# Side-chain swaps in a minibinder against a recombinase domain

The target was a resolvase/invertase-type recombinase catalytic domain-containing protein.

Target sequence: MTDILGYARVSTQQQDLDSQRHRLTKAGAIRIFEDVISGKIFDRPGLEELIAYARPNDLLCVVRLDRLGRSLKELLETVEYLKECKIGLMSLEEKIDTSSAAGELVFHAYRQHSCEKVL

Starting minibinder sequence: HSEDEKEYEEIEKRAESLVEKLENNPDLSISAVTKIFIEFLDLVPEAYDEEQDRYLWKYFQRLLKLLQKIAARRGRRESRRRRRRERRRERRQ

All structures, and all verdicts on whether a swap helped, harmed or preserved binding, were computed rather than measured.

## The binder's helices and their connecting loop

In the first step, Ile30Val/Leu64Ile yielded a binder predicted to be about equivalent to the starting design. On binder helix 2, Ile30 had rested against target Leu105, which the shorter valine only grazed. On helix 3, position 64 met target Ile96 with either side chain. The starting design remained the running best.

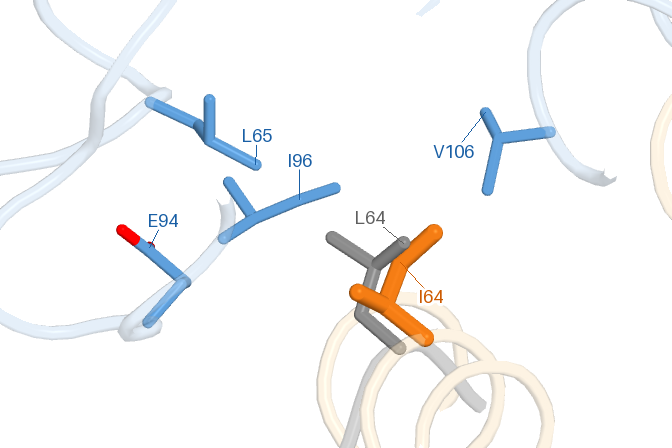
Leu64Ile near target Leu65, Glu94, Ile96 and Val106, with the old side chain in gray, the new one in orange and target residues in blue. Throughout, dashed lines are the polar contacts of just the one model drawn; the text goes by what most predictions agree on, which may be fewer bonds.

Weaker binding was computed for Asp53Tyr/Arg54Gln. Binder Asp53 had sat against target Ser71 and hydrogen-bonded to the backbone of target Leu72, whereas binder Arg54 had no lasting target contact. The variant could not be placed reliably, so loss of that hydrogen bond was a plausible but unproven cause.

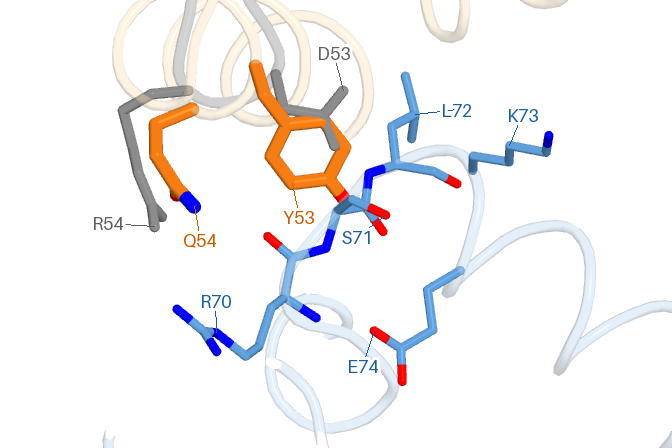
Asp53Tyr/Arg54Gln laid onto the earlier design's pose, beside target Arg70 through Glu74.

Engineered into the running best, Pro45Tyr/Phe60Ile loosened predicted binding. Binder Phe60 had lain against target Leu72 and Leu75, while Pro45, in the binder's loop, only brushed target Lys73. No dependable complex emerged. Either reduced hydrophobic coverage or a more flexible loop could have been responsible.

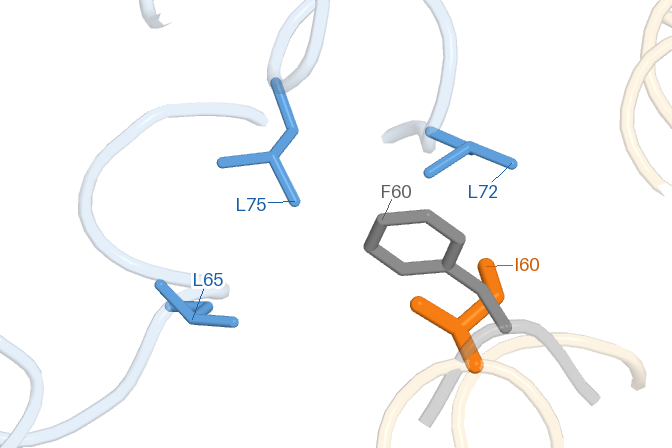
Phe60Ile beside target Leu65, Leu72 and Leu75.

The Ile38Leu/Asp53Glu variant was predicted to bind less strongly than the running best. Binder Ile38 had contacted target Ala109, Gln112 and His113, but the variant's placement was uncertain. Although both swaps were conservative, shifting a branch or lengthening an acid may have disturbed a close fit.

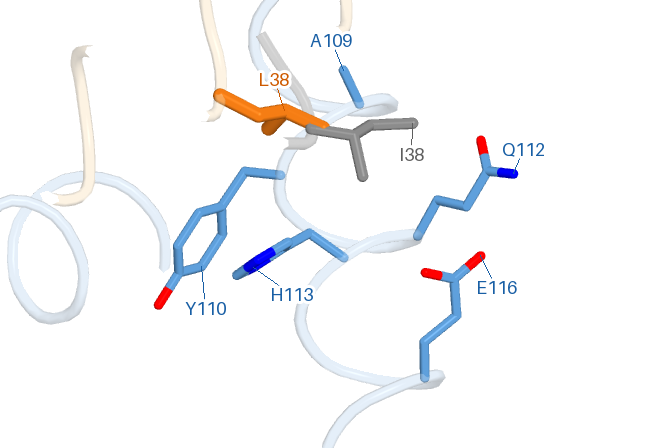
Ile38Leu among target Ala109, Gln112 and His113.

Glu46Gln/Asp53Tyr was likely a large setback. Binder Glu46 had formed a salt bridge with target Lys117 and a backbone hydrogen bond with target Lys73. The swaps removed its charge along with the carboxylate of binder Asp53. Losing these polar anchors together may have been costly, though there was no trustworthy structure to show it.

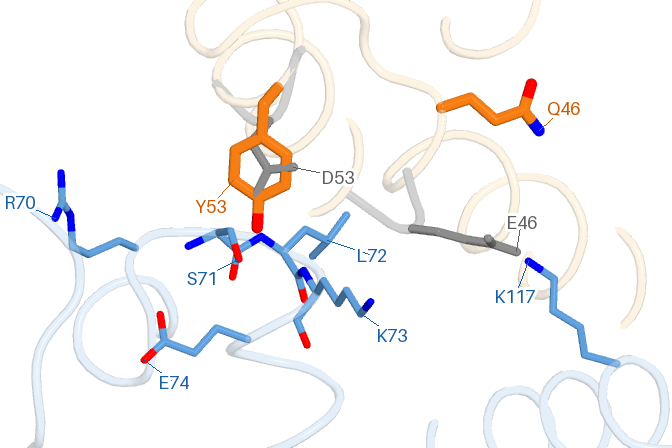
Glu46Gln/Asp53Tyr laid onto the earlier design's pose, near target Ser71, Leu72, Lys73 and Lys117.

## Polar contacts and their neighbors

Predicted affinity for Asp42Gln was essentially unaltered. Binder Asp42 had hydrogen-bonded to target His113, and glutamine simply leaned against that residue. Nearby packing shifted, and binder Glu46 lost its salt bridge to target Lys117, suggesting that neither polar interaction was indispensable. The swap was not kept.

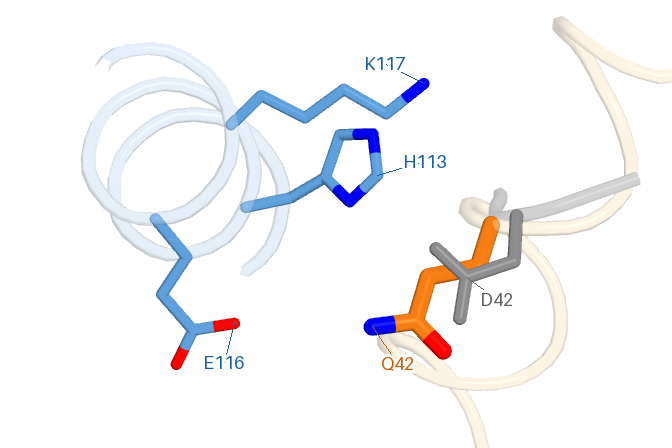
Asp42Gln beside target His113, Glu116 and Lys117.

Applied to the running best, Phe40Lys/Pro45Arg yielded a binder predicted to be looser. Binder Phe40 had covered target Leu72, and the variant's own contacts could not be established. The swaps replaced a hydrophobic ring and added positive charge facing a surface that included target Lys73 and Lys117, either of which could have hurt.

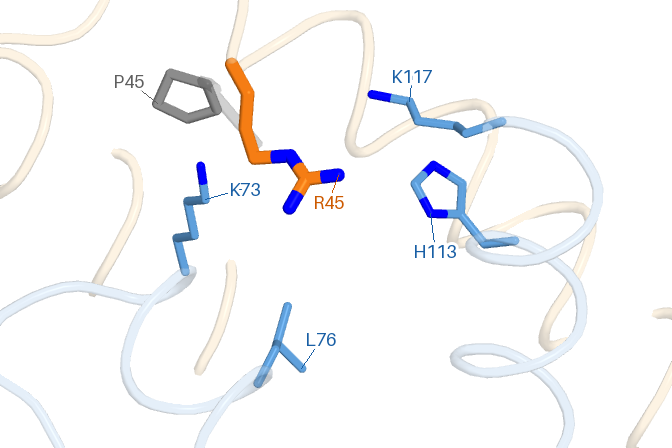
Pro45Arg laid onto the earlier design's pose, near target Lys73, Leu76, His113 and Lys117.

Much weaker binding was computed for Asp53Ile/Gln68Asp. Binder Gln68 had hydrogen-bonded to the backbone of target Lys95 and touched target Ile96. Aspartate lacks glutamine's donor group, and isoleucine cannot reproduce the side-chain hydrogen bonding of binder Asp53, although no reliable model confirmed either loss. Every replacement of Asp53 had fared worse, but always alongside another swap.

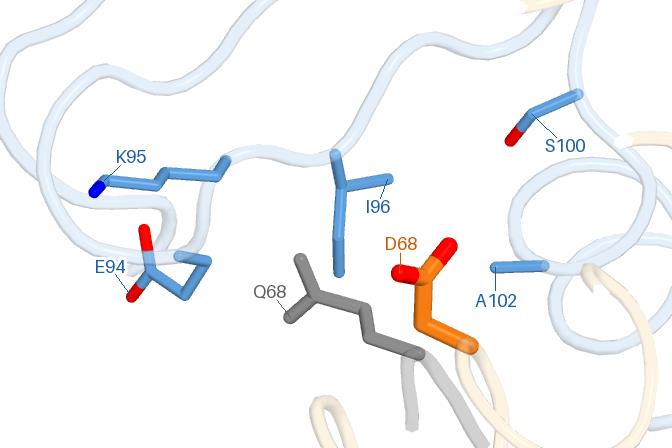
Gln68Asp near target Lys95, Ile96 and Ala102.

## Around the target's Ala109 to Lys117 helix

Introduced into the running best, still the starting design, Leu41Phe tightened predicted binding. Binder Leu41 had contacted target Tyr110 and His113. Phenylalanine kept these partners, reached target Leu76 and Ala109, and made a backbone hydrogen bond with His113. The larger ring probably filled the space between the target's helices more completely.

Neighboring contacts also shifted: binder Phe60, for example, gained target Val106 and lost target Leu75. Because the swap was made alone, the gain could be assigned to it, and the variant became the running best.

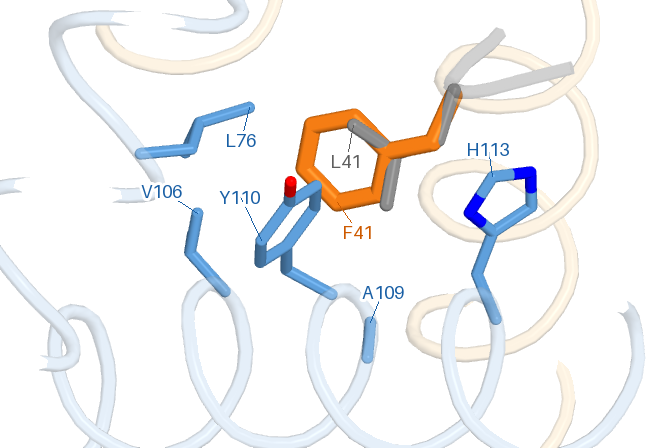
Leu41Phe among target Leu76, Ala109, Tyr110 and His113.

The Pro45Glu/Lys65His variant was predicted to bind about as strongly as the running best. Where the binder's proline had scarcely reached target Lys73, glutamate formed a salt bridge with target Lys117. Binder position 65 made no consistent contact before or after. The added charge pair brought no evident benefit, and neither swap was retained.

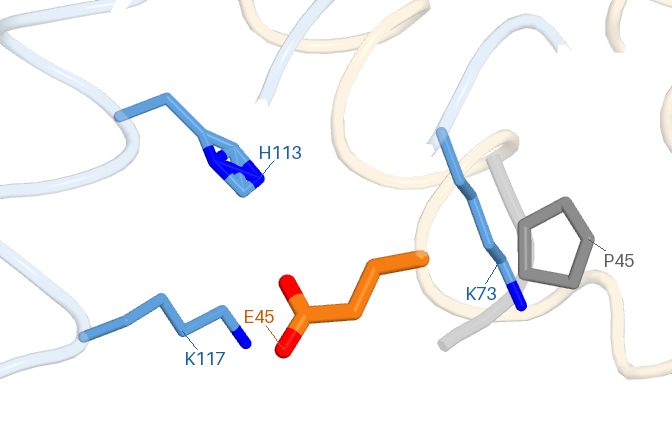
Pro45Glu near target Lys73, His113 and Lys117.

Phe41Asp/Leu64Val was, by prediction, a severe setback. It replaced the binder's new ring with a small acid and shortened Leu64, which by then lay against target Val106. The variant had no well-defined binding position. Burying a charge near target Leu76 and Tyr110 would probably have been costly, but the valine may also have contributed.

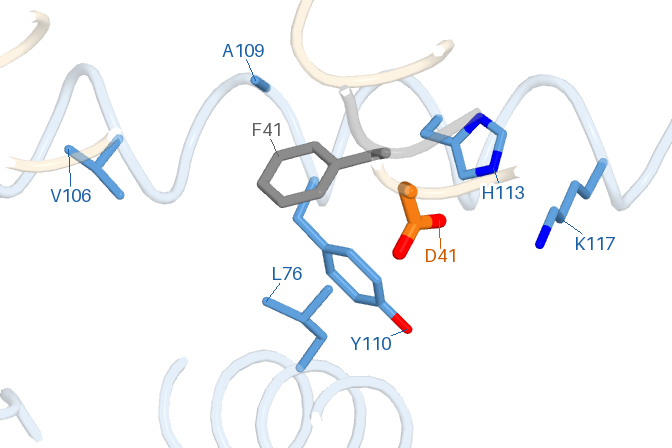
Phe41Asp among target Leu76, Ala109, Tyr110 and His113.

For Ile38Lys, modelled affinity stayed about the same. Lysine preserved isoleucine's contacts with target Ala109 and Gln112, gave up target His113 and formed a salt bridge with target Glu116. Its long hydrocarbon stem apparently supplied enough packing while the charged tip found a partner. The running best kept isoleucine.

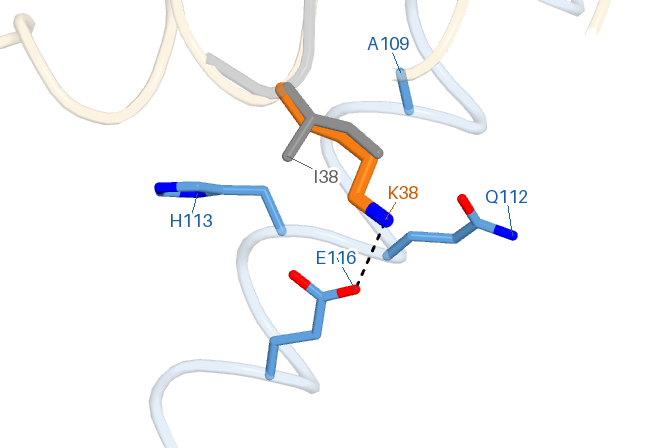
Ile38Lys beside target Ala109, Gln112, His113 and Glu116.

Pro45Glu, applied alone, yielded a binder predicted to match the running best. This time the glutamate only skimmed target Lys73 and His113, without the earlier salt bridge. That interaction therefore seemed marginal, and proline did not appear essential to the binder's loop. The swap was set aside.

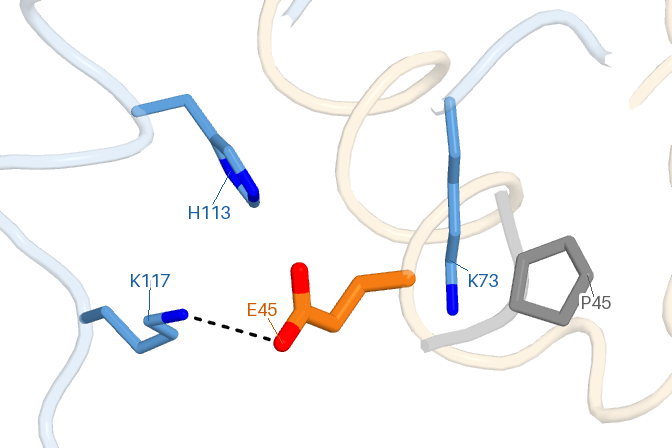
Pro45Glu with target Lys73, His113 and Lys117.

## The target's strand and the surrounding surface

Far tighter binding was computed for Gln61Val/Leu64Tyr. Binder Gln61 had hydrogen-bonded to target Glu94, whereas valine nestled against target Glu94 and Ile96. At binder position 64, tyrosine retained leucine's contact with target Val106, added target Ile96 and Thr98, and hydrogen-bonded to the backbone of target Asp97. Binder Gln68 also gained a hydrogen bond to that backbone.

The target's strand offered both a hydrophobic side chain and accessible backbone groups, and the new pair plausibly suited that mixture. Neither swap was tested alone, so the credit could not be divided. Both were carried forward with Phe41 in the new running best.

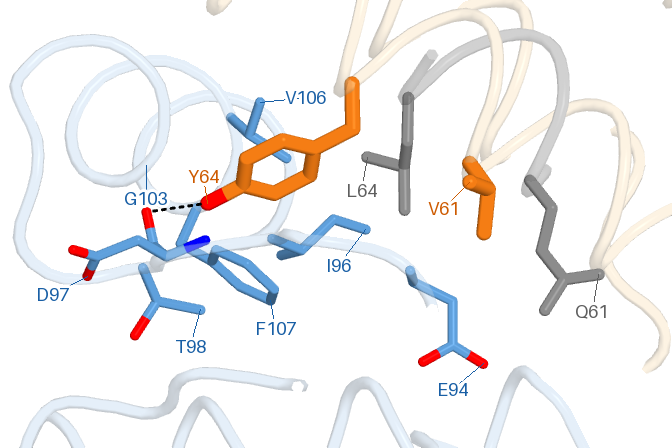
Gln61Val/Leu64Tyr beside target Glu94, Ile96, Asp97, Thr98 and Val106.

Built into that design, Ile30Gln/Glu46Asp preserved predicted binding. Glutamine took over isoleucine's contact with target Leu105, and aspartate maintained glutamate's salt bridges to target Lys73 and Lys117. The binder's loop seemed able to accommodate an acid of either length. The running best did not change.

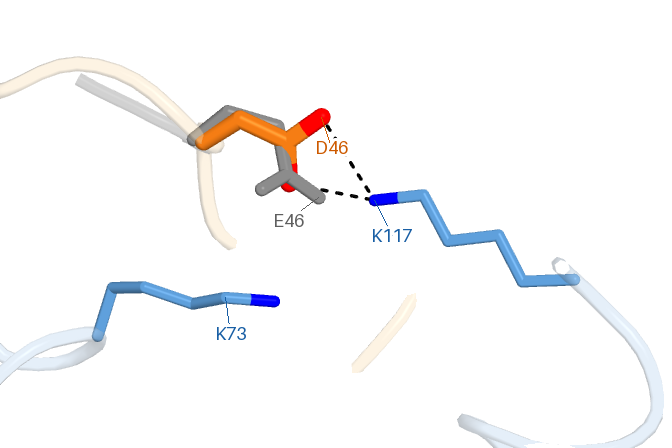
Glu46Asp with target Lys73 and Lys117.

The Phe37Met/Trp57Met variant was expected to bind less strongly than the running best. Binder position 37 still met target Val106. However, binder Trp57 had spanned target Leu65, Asp66, Ser71, Leu72 and Leu75, and methionine reached only Leu72 and Leu75. Binder Leu67 also lost touch with target Ala102 and Leu105. The smaller footprint suggested that the broad indole ring mattered, although this step did not isolate it. Both swaps were dropped.

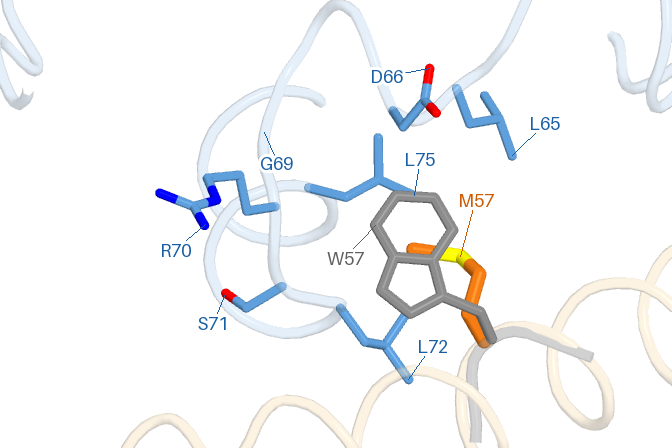
Trp57Met among target Leu65, Asp66, Ser71, Leu72 and Leu75.

Val33Gln was likely a wash. Both valine and glutamine lay against target Leu105, suggesting that this edge of the interface accepted a polar side chain. Elsewhere, binder Val44 and Tyr48 lost some contacts and binder Asp53 gained packing against target Leu72, with little net effect. Valine was retained.

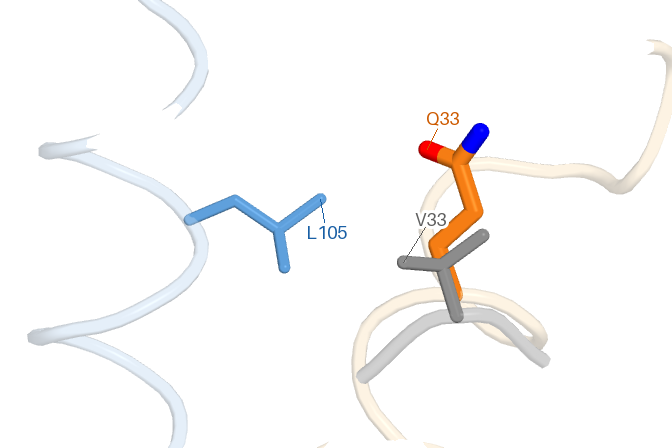
Val33Gln beside target Leu105.

## The whole interface

The best design overall carried Leu41Phe/Gln61Val/Leu64Tyr. It was predicted to bind far better than the starting design, and its interface was modelled with confidence.

Final sequence: HSEDEKEYEEIEKRAESLVEKLENNPDLSISAVTKIFIEFFDLVPEAYDEEQDRYLWKYFVRLYKLLQKIAARRGRRESRRRRRRERRRERRQ

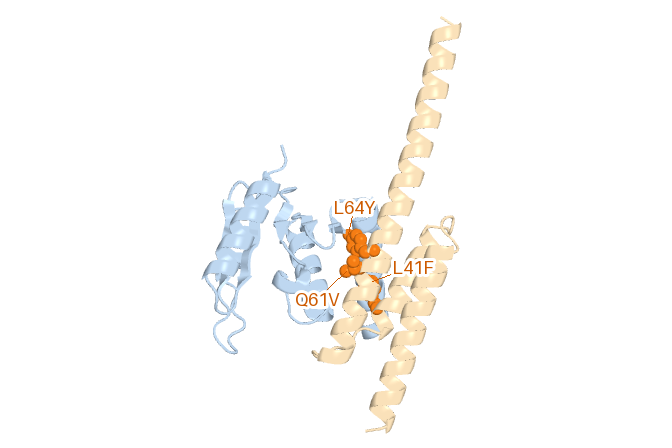
The final complex, with the target in pale blue, the binder in pale orange and the Leu41Phe/Gln61Val/Leu64Tyr side chains as orange spheres.

The predictions favored a binder that laid broad aromatic side chains across the target's hydrophobic surface. The clearest case was binder Phe41, between target Leu76 and Tyr110. Binder Val61 and Tyr64 were favored together at the strand around target Ile96, where they combined packing with a hydrogen bond to the backbone. Evidence from paired swaps also supported keeping binder Phe40, Trp57 and Phe60 around target Leu72, and Asp53 and Gln68 as partners for the target's backbone.

Around this core, the predictions allowed more freedom. Binder positions 30, 33 and 42 accepted glutamine, 38 accepted lysine and 45 accepted glutamate, while either acid at 46 paired with target Lys73 and Lys117. Extra salt bridges at the rim brought no clear predicted gain. The changes to avoid, as far as paired swaps could show, were shrinking the core aromatics, replacing them with charged residues and disturbing the side chains that hydrogen-bonded to the target's backbone.